# Designing a minibinder for a Vibrio PilZ domain protein

The surface this binder covers on its target, a PilZ domain-containing protein from Vibrio, has three main parts: a loop rich in tyrosine and arginine, a helix that mixes hydrophobic and basic side chains, and a neighbouring set of strands.

Target sequence: MLKSTTFLSGAIAEKATQQRAYYRLQYPSCARPSLLISGTRYLVSELSEQGLRLLKAHHSLDAVGVKVRGELSLHDNTELSLAGHVIRMEEKEVIVKLDAGPSFKNMLDEQRFMRSNYPEIT

Starting binder, 63 residues: NFSLFAANMSEEEIELFEDIKKILWRISKRVGGEEGKRIEEIARRLLVALFPKQNQKPDDDDV

The predicted pose of the binder on its target:
């Protein structure tokens, strides 16, 4: 019957307005993949269908709005062509919003790989 | 509070929900179309809910 599920559905709906719509995978420092942009490699600290975080490097993405286009190999050897633009800069990271990001399947497979191989990830 | 629910789950329960989200994704692809997209959205929400520490928003921001 739906009565108990209606209560749970109401609680889930309320929490959904407080949660992000897309899963964000945070990489441990030993397993950050590299995004290759015009010959420069940037470590990816966080990845989702809609965005990513890059550790800052010498050859920088140094302004909001700068276009980002690069190649990323996921841990299952899936090759992705990512595209977007910088939306925020923090002290050590650059945050990029993606127009062309990983699919949901890409994120499922990557999350499963990371959980199996780095079980301390939360 | 679904994030608190997920934080109290055993490893066996987490593995069960991992299997459930993969099954939902497979069903979404078999169904296809707009209904398939709705089923995929359910799977996406489940993935977010199972790992709330990584997906809570402490501020108003972003992607």
């Amino acid at each position: 019957m739906l009565k108990s599920t209606t209560f749970l559905s109401g609680a889930i709906a309320e929490k959904a307005t407080q949660q992000r719509a897309y899963y964000r995978l945070q990489y441990p420092s030993c397993a950050r993949p590299s995004l290759l942009i015009s010959g420069t490699r940037y470590l990816v600290s966080e990845l989702s269908e809609q965005g990513l975080r890059l550790l800052k490097a010498h050859h920088s993405l140094d302004a909001v709005g700068v276009k980002v286009r690069g190649e990323l190999s996921l841990h299952d050897n899936t090759e992705l062509s990512l595209a977007g633009h910088v939306i925020r800069m923090e002290e050590k990271e650059v945050i990029v919003k993606l127009d062309a990001g990983p699919s949901f399947k890409n994120m499922l497979d990557e999350q499963r790989f990371m959980r199996s191989n780095y079980p301390e990830i939360t | 509070n679904f994030s608190l629910f997920a934080a109290n789950m055993s490893e066996e329960e987490i593995e069960l929900f991992e299997d459930i989200k993969k099954i939902l994704w497979r069903i979404s692809k078999r169904v296809g179309g707009e209904e398939g997209k709705r089923i995929e959205e359910i799977a996406r929400r489940l993935l977010v809910a199972l790992f709330p520490k990584q997906n809570q928003k402490p501020d108003d921001d972003d992607v």

Each step makes substitutions in the baseline, the best design so far, and they carry forward only if the variant ranks better. All structures and effects on binding are computed by a model, with nothing measured in the lab. Substituted residues always belong to the binder.

1. The first step combines Asn1Trp and Asn55Tyr in loops with Arg45Ile in helix 3. The starting binder has no reliable placement on the target, so the old residues have no assignable contacts. The variant ranks worse. It cannot be placed reliably either, which leaves the cause unknown.

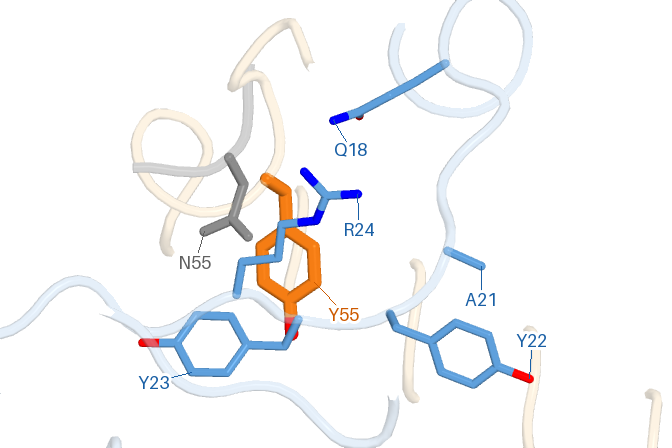
Asn55Tyr with target Tyr22, Tyr23 and Arg24; in close-ups the old side chain is gray, the new one orange and target residues blue. Each close-up shows one of several predicted models, with close polar atoms joined by dashes; a bond that most other predictions lack is treated as absent in the text.

2. Arg44Glu reverses a charge in helix 3, and Val63Ile enlarges the last residue of the tail. Neither old residue has a known partner. The pair comes out behind in the prediction, with no dependable structure to explain why.

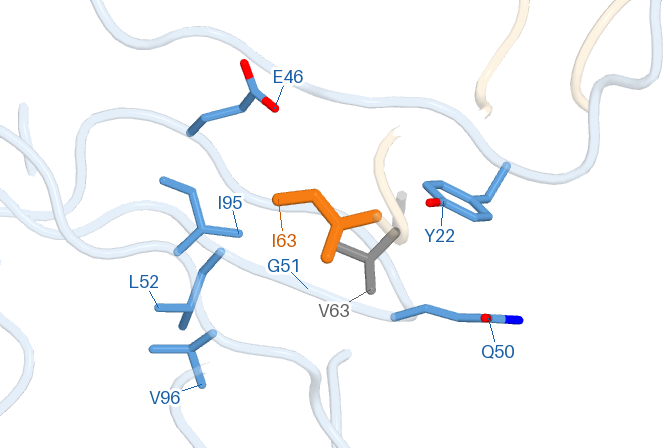
Val63Ile with target Gly51, Leu52 and Ile95.

3. Arg44Glu appears again, now beside Ala43Phe, which adds an aromatic ring to helix 3. The original contacts are undefined here too. This variant ranks worse, and its position on the target stays uncertain.

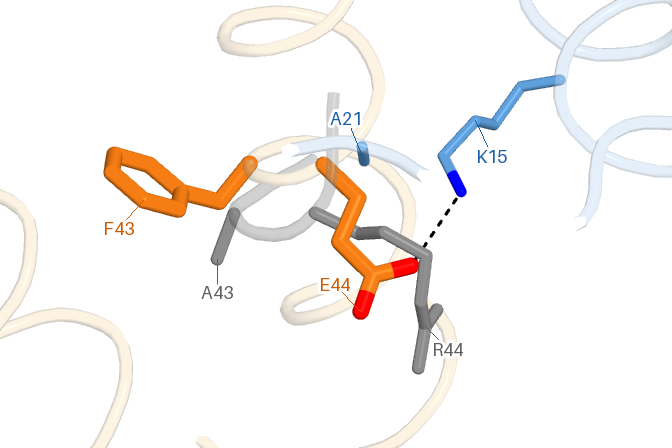
Arg44Glu and Ala43Phe with target Lys15 and Ala21.

4. Asn1Gln and Gln54Asn change the length of two loop amides, while Val48Asn makes a helix 3 position polar. None has established contacts to lose. The result falls behind the start in the prediction, again without an interpretable interface.

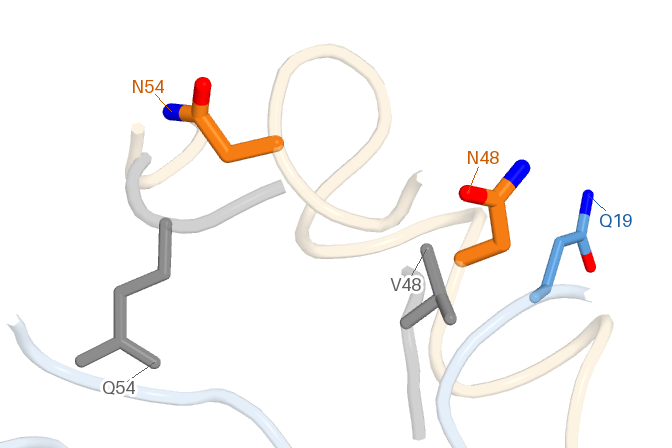
Gln54Asn and Val48Asn with target Gln19.

5. Val48Ile adds a carbon in helix 3, and Phe51Tyr adds a hydroxyl in the following loop, both at sites with unknown partners. The variant ranks better and becomes the baseline, now with a well-defined pose. Ile48 rests against target Tyr22 and Tyr23. Tyr51 meets target Tyr23, Gln111 and Arg115 and hydrogen bonds to Gln111. That bond may help settle the binder, though the two substitutions are not tested separately.

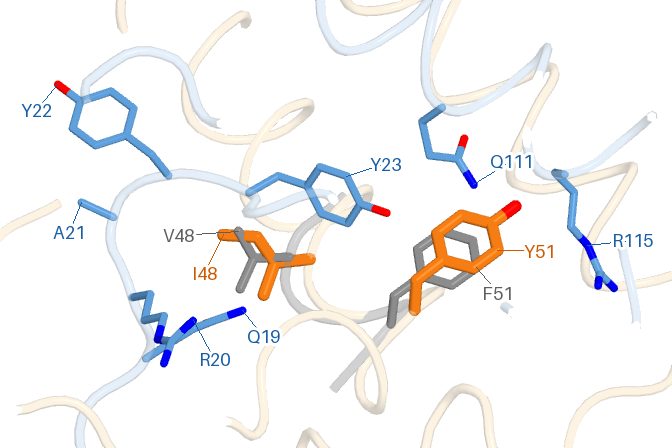
Phe51Tyr and Val48Ile with target Tyr22, Tyr23, Gln111 and Arg115.

6. Ala43Pro replaces a helix 3 residue lying against target Phe104. Gln54Glu puts a charge on a residue that contacts target Tyr23 and hydrogen bonds with Gln26. The design ranks far worse and loses its defined pose. Proline probably distorts the helix, although the new charge could also contribute.

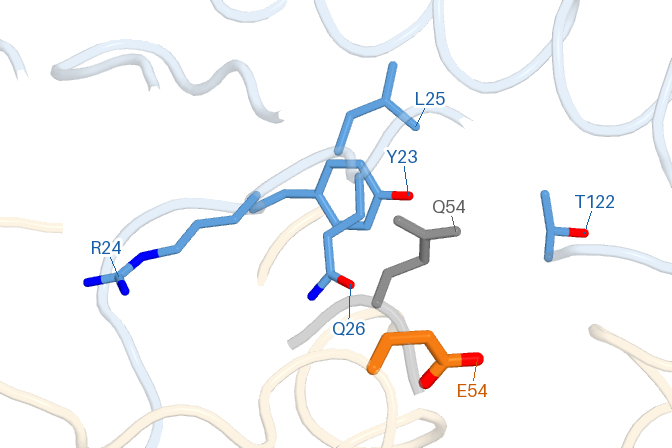
Gln54Glu with target Tyr23, Arg24 and Gln26.

7. Next come Lys22Trp, Glu40Tyr and Lys57Asp. Binder Lys22, in helix 2, sits near the like charge of target Arg112. Glu40 touches target Phe104 close to the acidic Glu49, and the Lys57 backbone hydrogen bonds to target Arg20. The set comes out behind in the prediction, with no reliable pose. Any relief from repulsion is apparently outweighed, perhaps by the bulky rings.

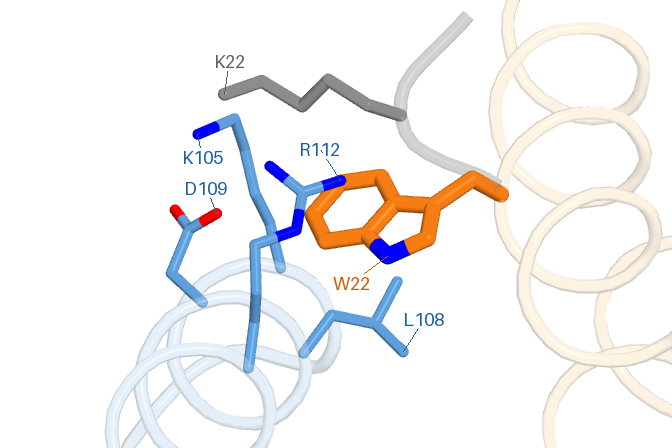
Lys22Trp with target Lys105, Leu108 and Arg112.

8. Ile48Trp, Tyr51Phe and Asn55Trp all alter residues facing the target loop. Ile48 lies against its two tyrosines, Tyr51 links target Tyr23 with Gln111, and Asn55 hydrogen bonds to the backbone of target Arg24. The prediction puts this variant far behind, and its placement is uncertain. Crowding by the tryptophans and the loss of polar groups are both plausible causes.

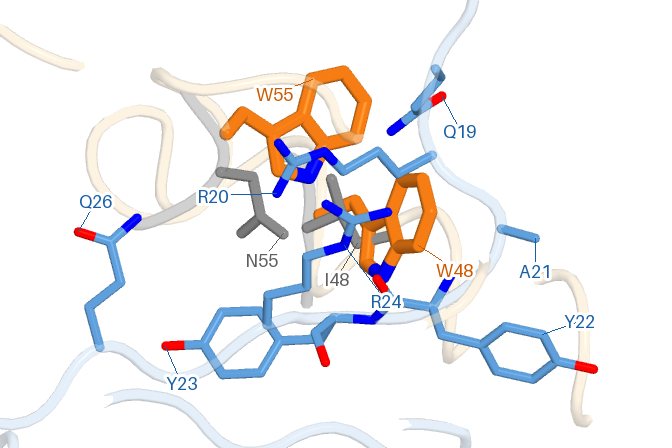
Asn55Trp and Ile48Trp with target Tyr22, Tyr23 and Arg24.

9. Ser3Glu and Phe5Asn change helix 1 residues that make no lasting target contact, while Leu47Phe replaces a helix 3 residue touching target Tyr23 and Gln111. The ranking is essentially unchanged, so the baseline stays. Phe47 keeps both partners and also reaches target Met107 and Leu108, so a wider contact need not mean a better design.

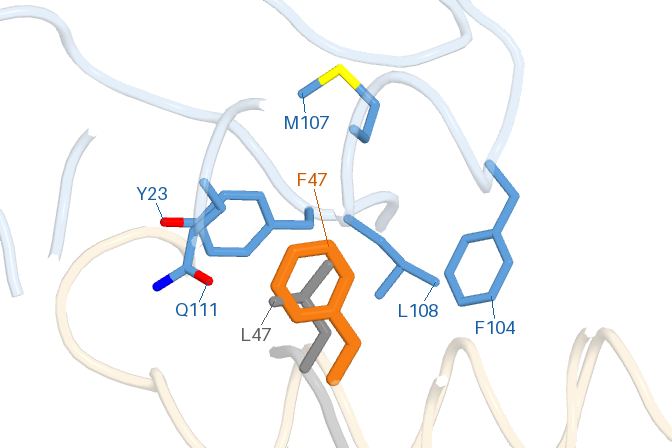
Leu47Phe with target Tyr23, Met107, Leu108 and Gln111.

10. Arg44Phe and Gln54Tyr make two polar residues aromatic. Arg44 lies against target Tyr22 and Phe104 and forms a salt bridge with Glu49, while Gln54 hydrogen bonds with target Gln26. The variant ranks worse and has no settled pose. Phenylalanine cannot replace the salt bridge, which may be part of the cost.

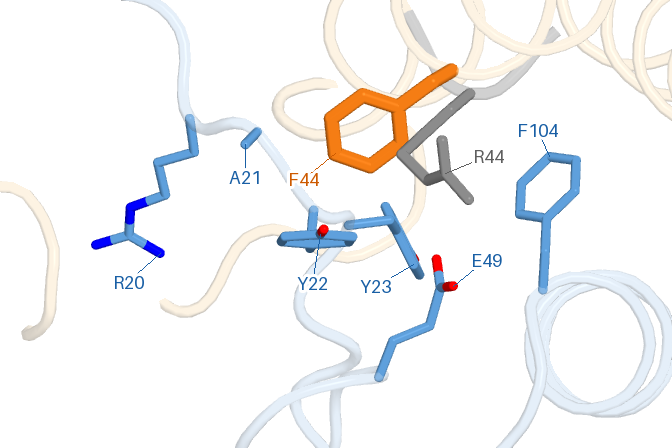
Arg44Phe with target Tyr22, Glu49 and Phe104.

11. Ile48Val trims the residue against the target tyrosines, Gln54Leu removes the amide beside target Gln26, and Asp61Thr removes a tail charge paired with target Arg24 and Arg88. The design ranks about level and is not kept. Val48 still meets both tyrosines, Leu54 touches Gln26, and Thr61 touches Arg88. New hydrogen bonds from binder Glu18 and Lys21 to target Gln111 may offset the lost polar contacts. The tolerance of valine hints that Tyr51 matters more in step 5.

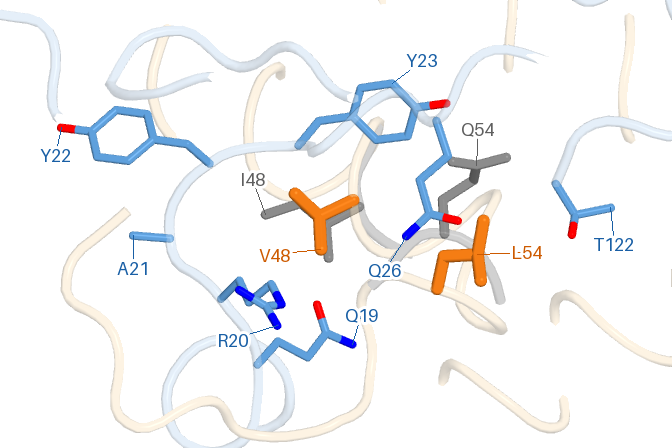
Gln54Leu and Ile48Val with target Tyr22, Tyr23 and Gln26.

12. Leu47Glu puts an acid where leucine meets target Tyr23 and Gln111, and Asp61Lys reverses the charge facing target Arg24 and Arg88. Together they come out behind in the prediction, without a trustworthy pose. Either could be responsible, since burying a carboxylate is costly and lysine should repel the arginines.

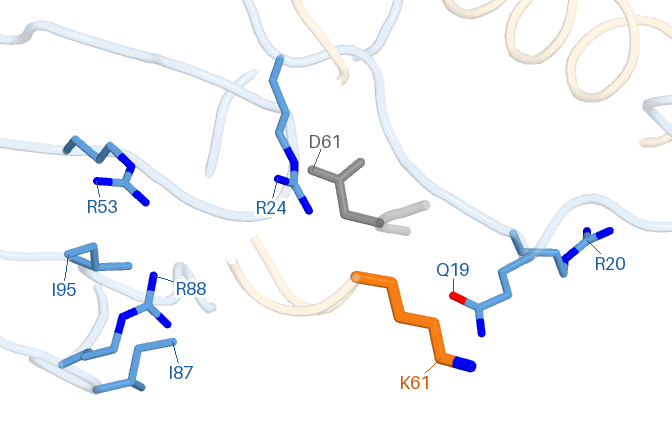
Asp61Lys with target Arg24, Arg53 and Arg88.

13. This step joins Glu18Arg, Arg44Lys and Leu47Phe. Binder Glu18 only grazes target Gln111, Arg44 pairs with target Glu49, and Leu47 contacts target Tyr23 and Gln111. The variant ranks far worse and cannot be placed with confidence. Since Phe47 is tolerated in step 9, suspicion falls on the other two: Arg18 brings positive charge toward a basic helix, and lysine lacks the broad, flat tip of arginine.

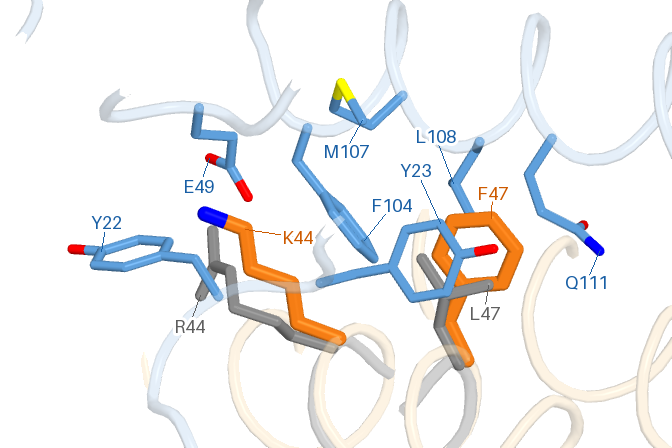
Leu47Phe and Arg44Lys with target Tyr23, Glu49 and Phe104.

14. Glu11Asp shortens a helix 2 residue that brushes target Arg115, Lys22Leu removes the positive charge near target Arg112, and Arg45Gln changes a residue with no stable partner. The trio ranks better and is carried forward. Asp11 has no steady contact at this stage, while Leu22 and Gln45 lightly touch target Arg112 and Ala21, respectively. Binder Lys21 gains a hydrogen bond to target Gln111, and Asp62 loses a salt bridge to target Lys97. Less repulsion from a basic surface is a plausible reason for the gain.

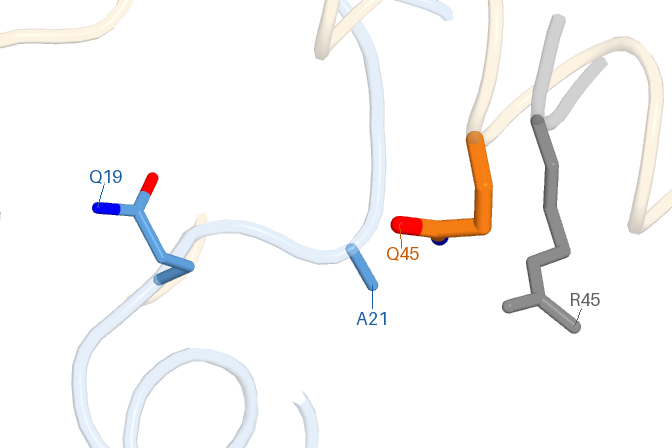
Arg45Gln with target Gln19 and Ala21.

15. Lys21Ala, Leu47Met and Asp59Glu follow. Binder Lys21 rests on target Leu108 and bonds to Gln111, Leu47 meets target Tyr23 and Gln111, and Asp59 skims target Arg20 and Arg24. The variant comes out ahead in the prediction and becomes the baseline. Flexible Met47 keeps its partners and adds target Phe104 and Leu108, while binder Ala21 and Glu59 make little or no contact. In helix 2, Asp19 gains a salt bridge to target Arg112, and Ile14 meets target Arg115. The two binder helices may now fit the target helix better.

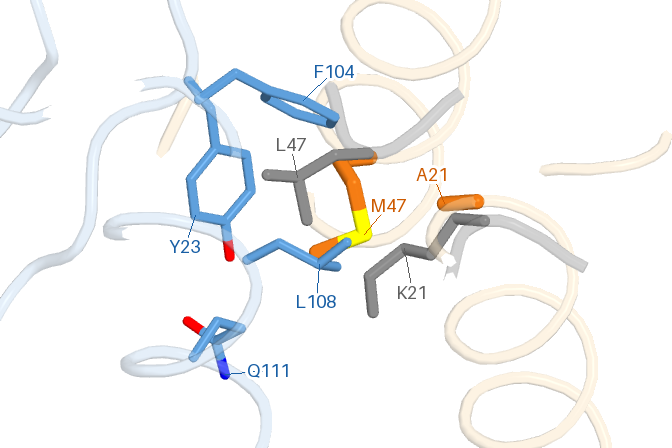
Leu47Met and Lys21Ala with target Tyr23, Phe104, Leu108 and Gln111.

16. Trp25Ala removes a helix 2 ring that covers target Phe104 and Lys105, and Asp62Tyr replaces a tail acid lightly touching target Ile87 and Arg88. This ranks far worse. Ala25 retains only Phe104, and binder Tyr51 loses hydrogen bonds to target Gln111 and Arg115. Tyr62 finds new target partners, including Leu52, Ile95 and a hydrogen bond to Glu46. Losing the tryptophan probably costs more than these supply, though the altered tail may itself do harm.

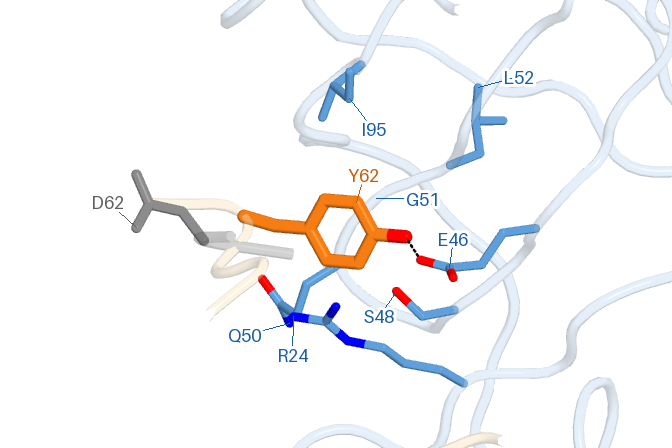
Asp62Tyr with target Glu46, Gly51, Leu52 and Ile95.

17. Glu40Ala removes the acid that touches target Phe104 near Glu49. Val63Ile enlarges a residue that contacts target Gly51 and Lys97 and bonds through its backbone to Arg24. The prediction puts the pair ahead, and both are kept. Ala40 makes no lasting contact, Ile63 nestles against target Gly51, Leu52 and Ile95, and binder Glu15 and Glu18 gain salt bridges to target Arg115 and Arg112, respectively. Reduced repulsion and better hydrophobic packing may both help. Val63Ile is also in the losing pair of step 2, so it does not guarantee a gain.

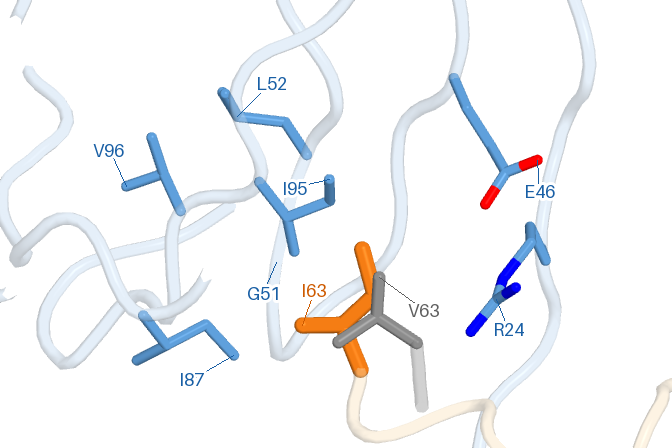
Val63Ile with target Gly51, Leu52, Ile87 and Ile95.

18. Gln54Ile replaces a residue now hydrogen bonding with target Tyr23, Gln26 and Gln111, and Gln56Pro changes one that just reaches target Arg20. The variant ranks worse. Ile54 only brushes target Tyr23 and Arg24, while Pro56 keeps the faint Arg20 contact. The lost bonds may matter, but leucine is tolerated at position 54 in step 11, so branching near the backbone or proline's rigidity could also be responsible.

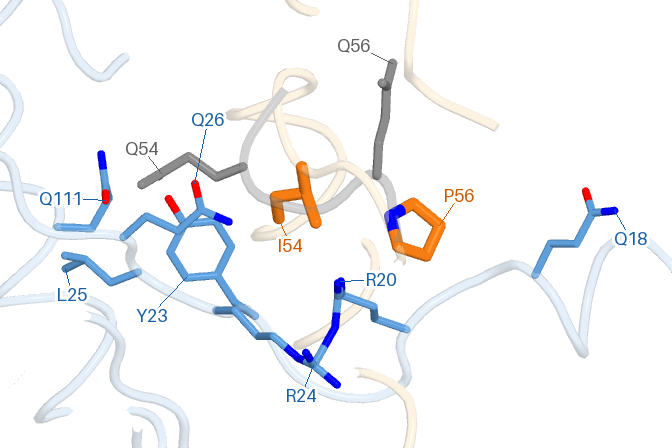
Gln54Ile and Gln56Pro with target Arg20, Tyr23, Gln26 and Gln111.

The best design is the one from step 17, which ranks far better than the start and has a confidently predicted interface. It carries Glu11Asp, Lys21Ala, Lys22Leu, Glu40Ala, Arg45Gln, Leu47Met, Val48Ile, Phe51Tyr, Asp59Glu and Val63Ile.

Final binder: NFSLFAANMSDEEIELFEDIALILWRISKRVGGEEGKRIAEIARQLMIALYPKQNQKPEDDDI

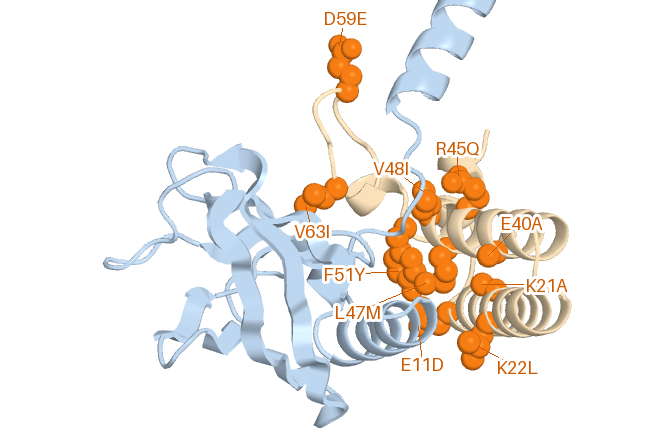
The final complex, with the target pale blue, the binder pale orange and side chains that differ from the start as orange spheres.

The predictions favor a binder with a hydrophobic centre over target Tyr23, Phe104 and Leu108. Here it comes from a large ring at binder position 25, a small alanine at 43, methionine at 47 and a modest aliphatic residue at 48. Binder Tyr51 spans the target's loop and helix, and Arg44 combines packing against aromatic rings with a salt bridge to target Glu49. Amides at 54 and 55 hydrogen bond to the backbone of the target loop, while a hydrophobic residue at 63 reaches the strands.

Around that centre, the predictions favor complementary charge. Binder acids at 11, 15, 18 and 19 face target Arg112 and Arg115, those at 61 and 62 face target Arg24 and Arg88, and positions 21, 22, 40 and 45 are neutral. Because substitutions always come in groups, each individual preference is an inference. On that evidence, the things to avoid are proline in helix 3, an acid at 47, tryptophans at 48 and 55, positive charge at 18 or 61, and the loss of binder Trp25 or Arg44.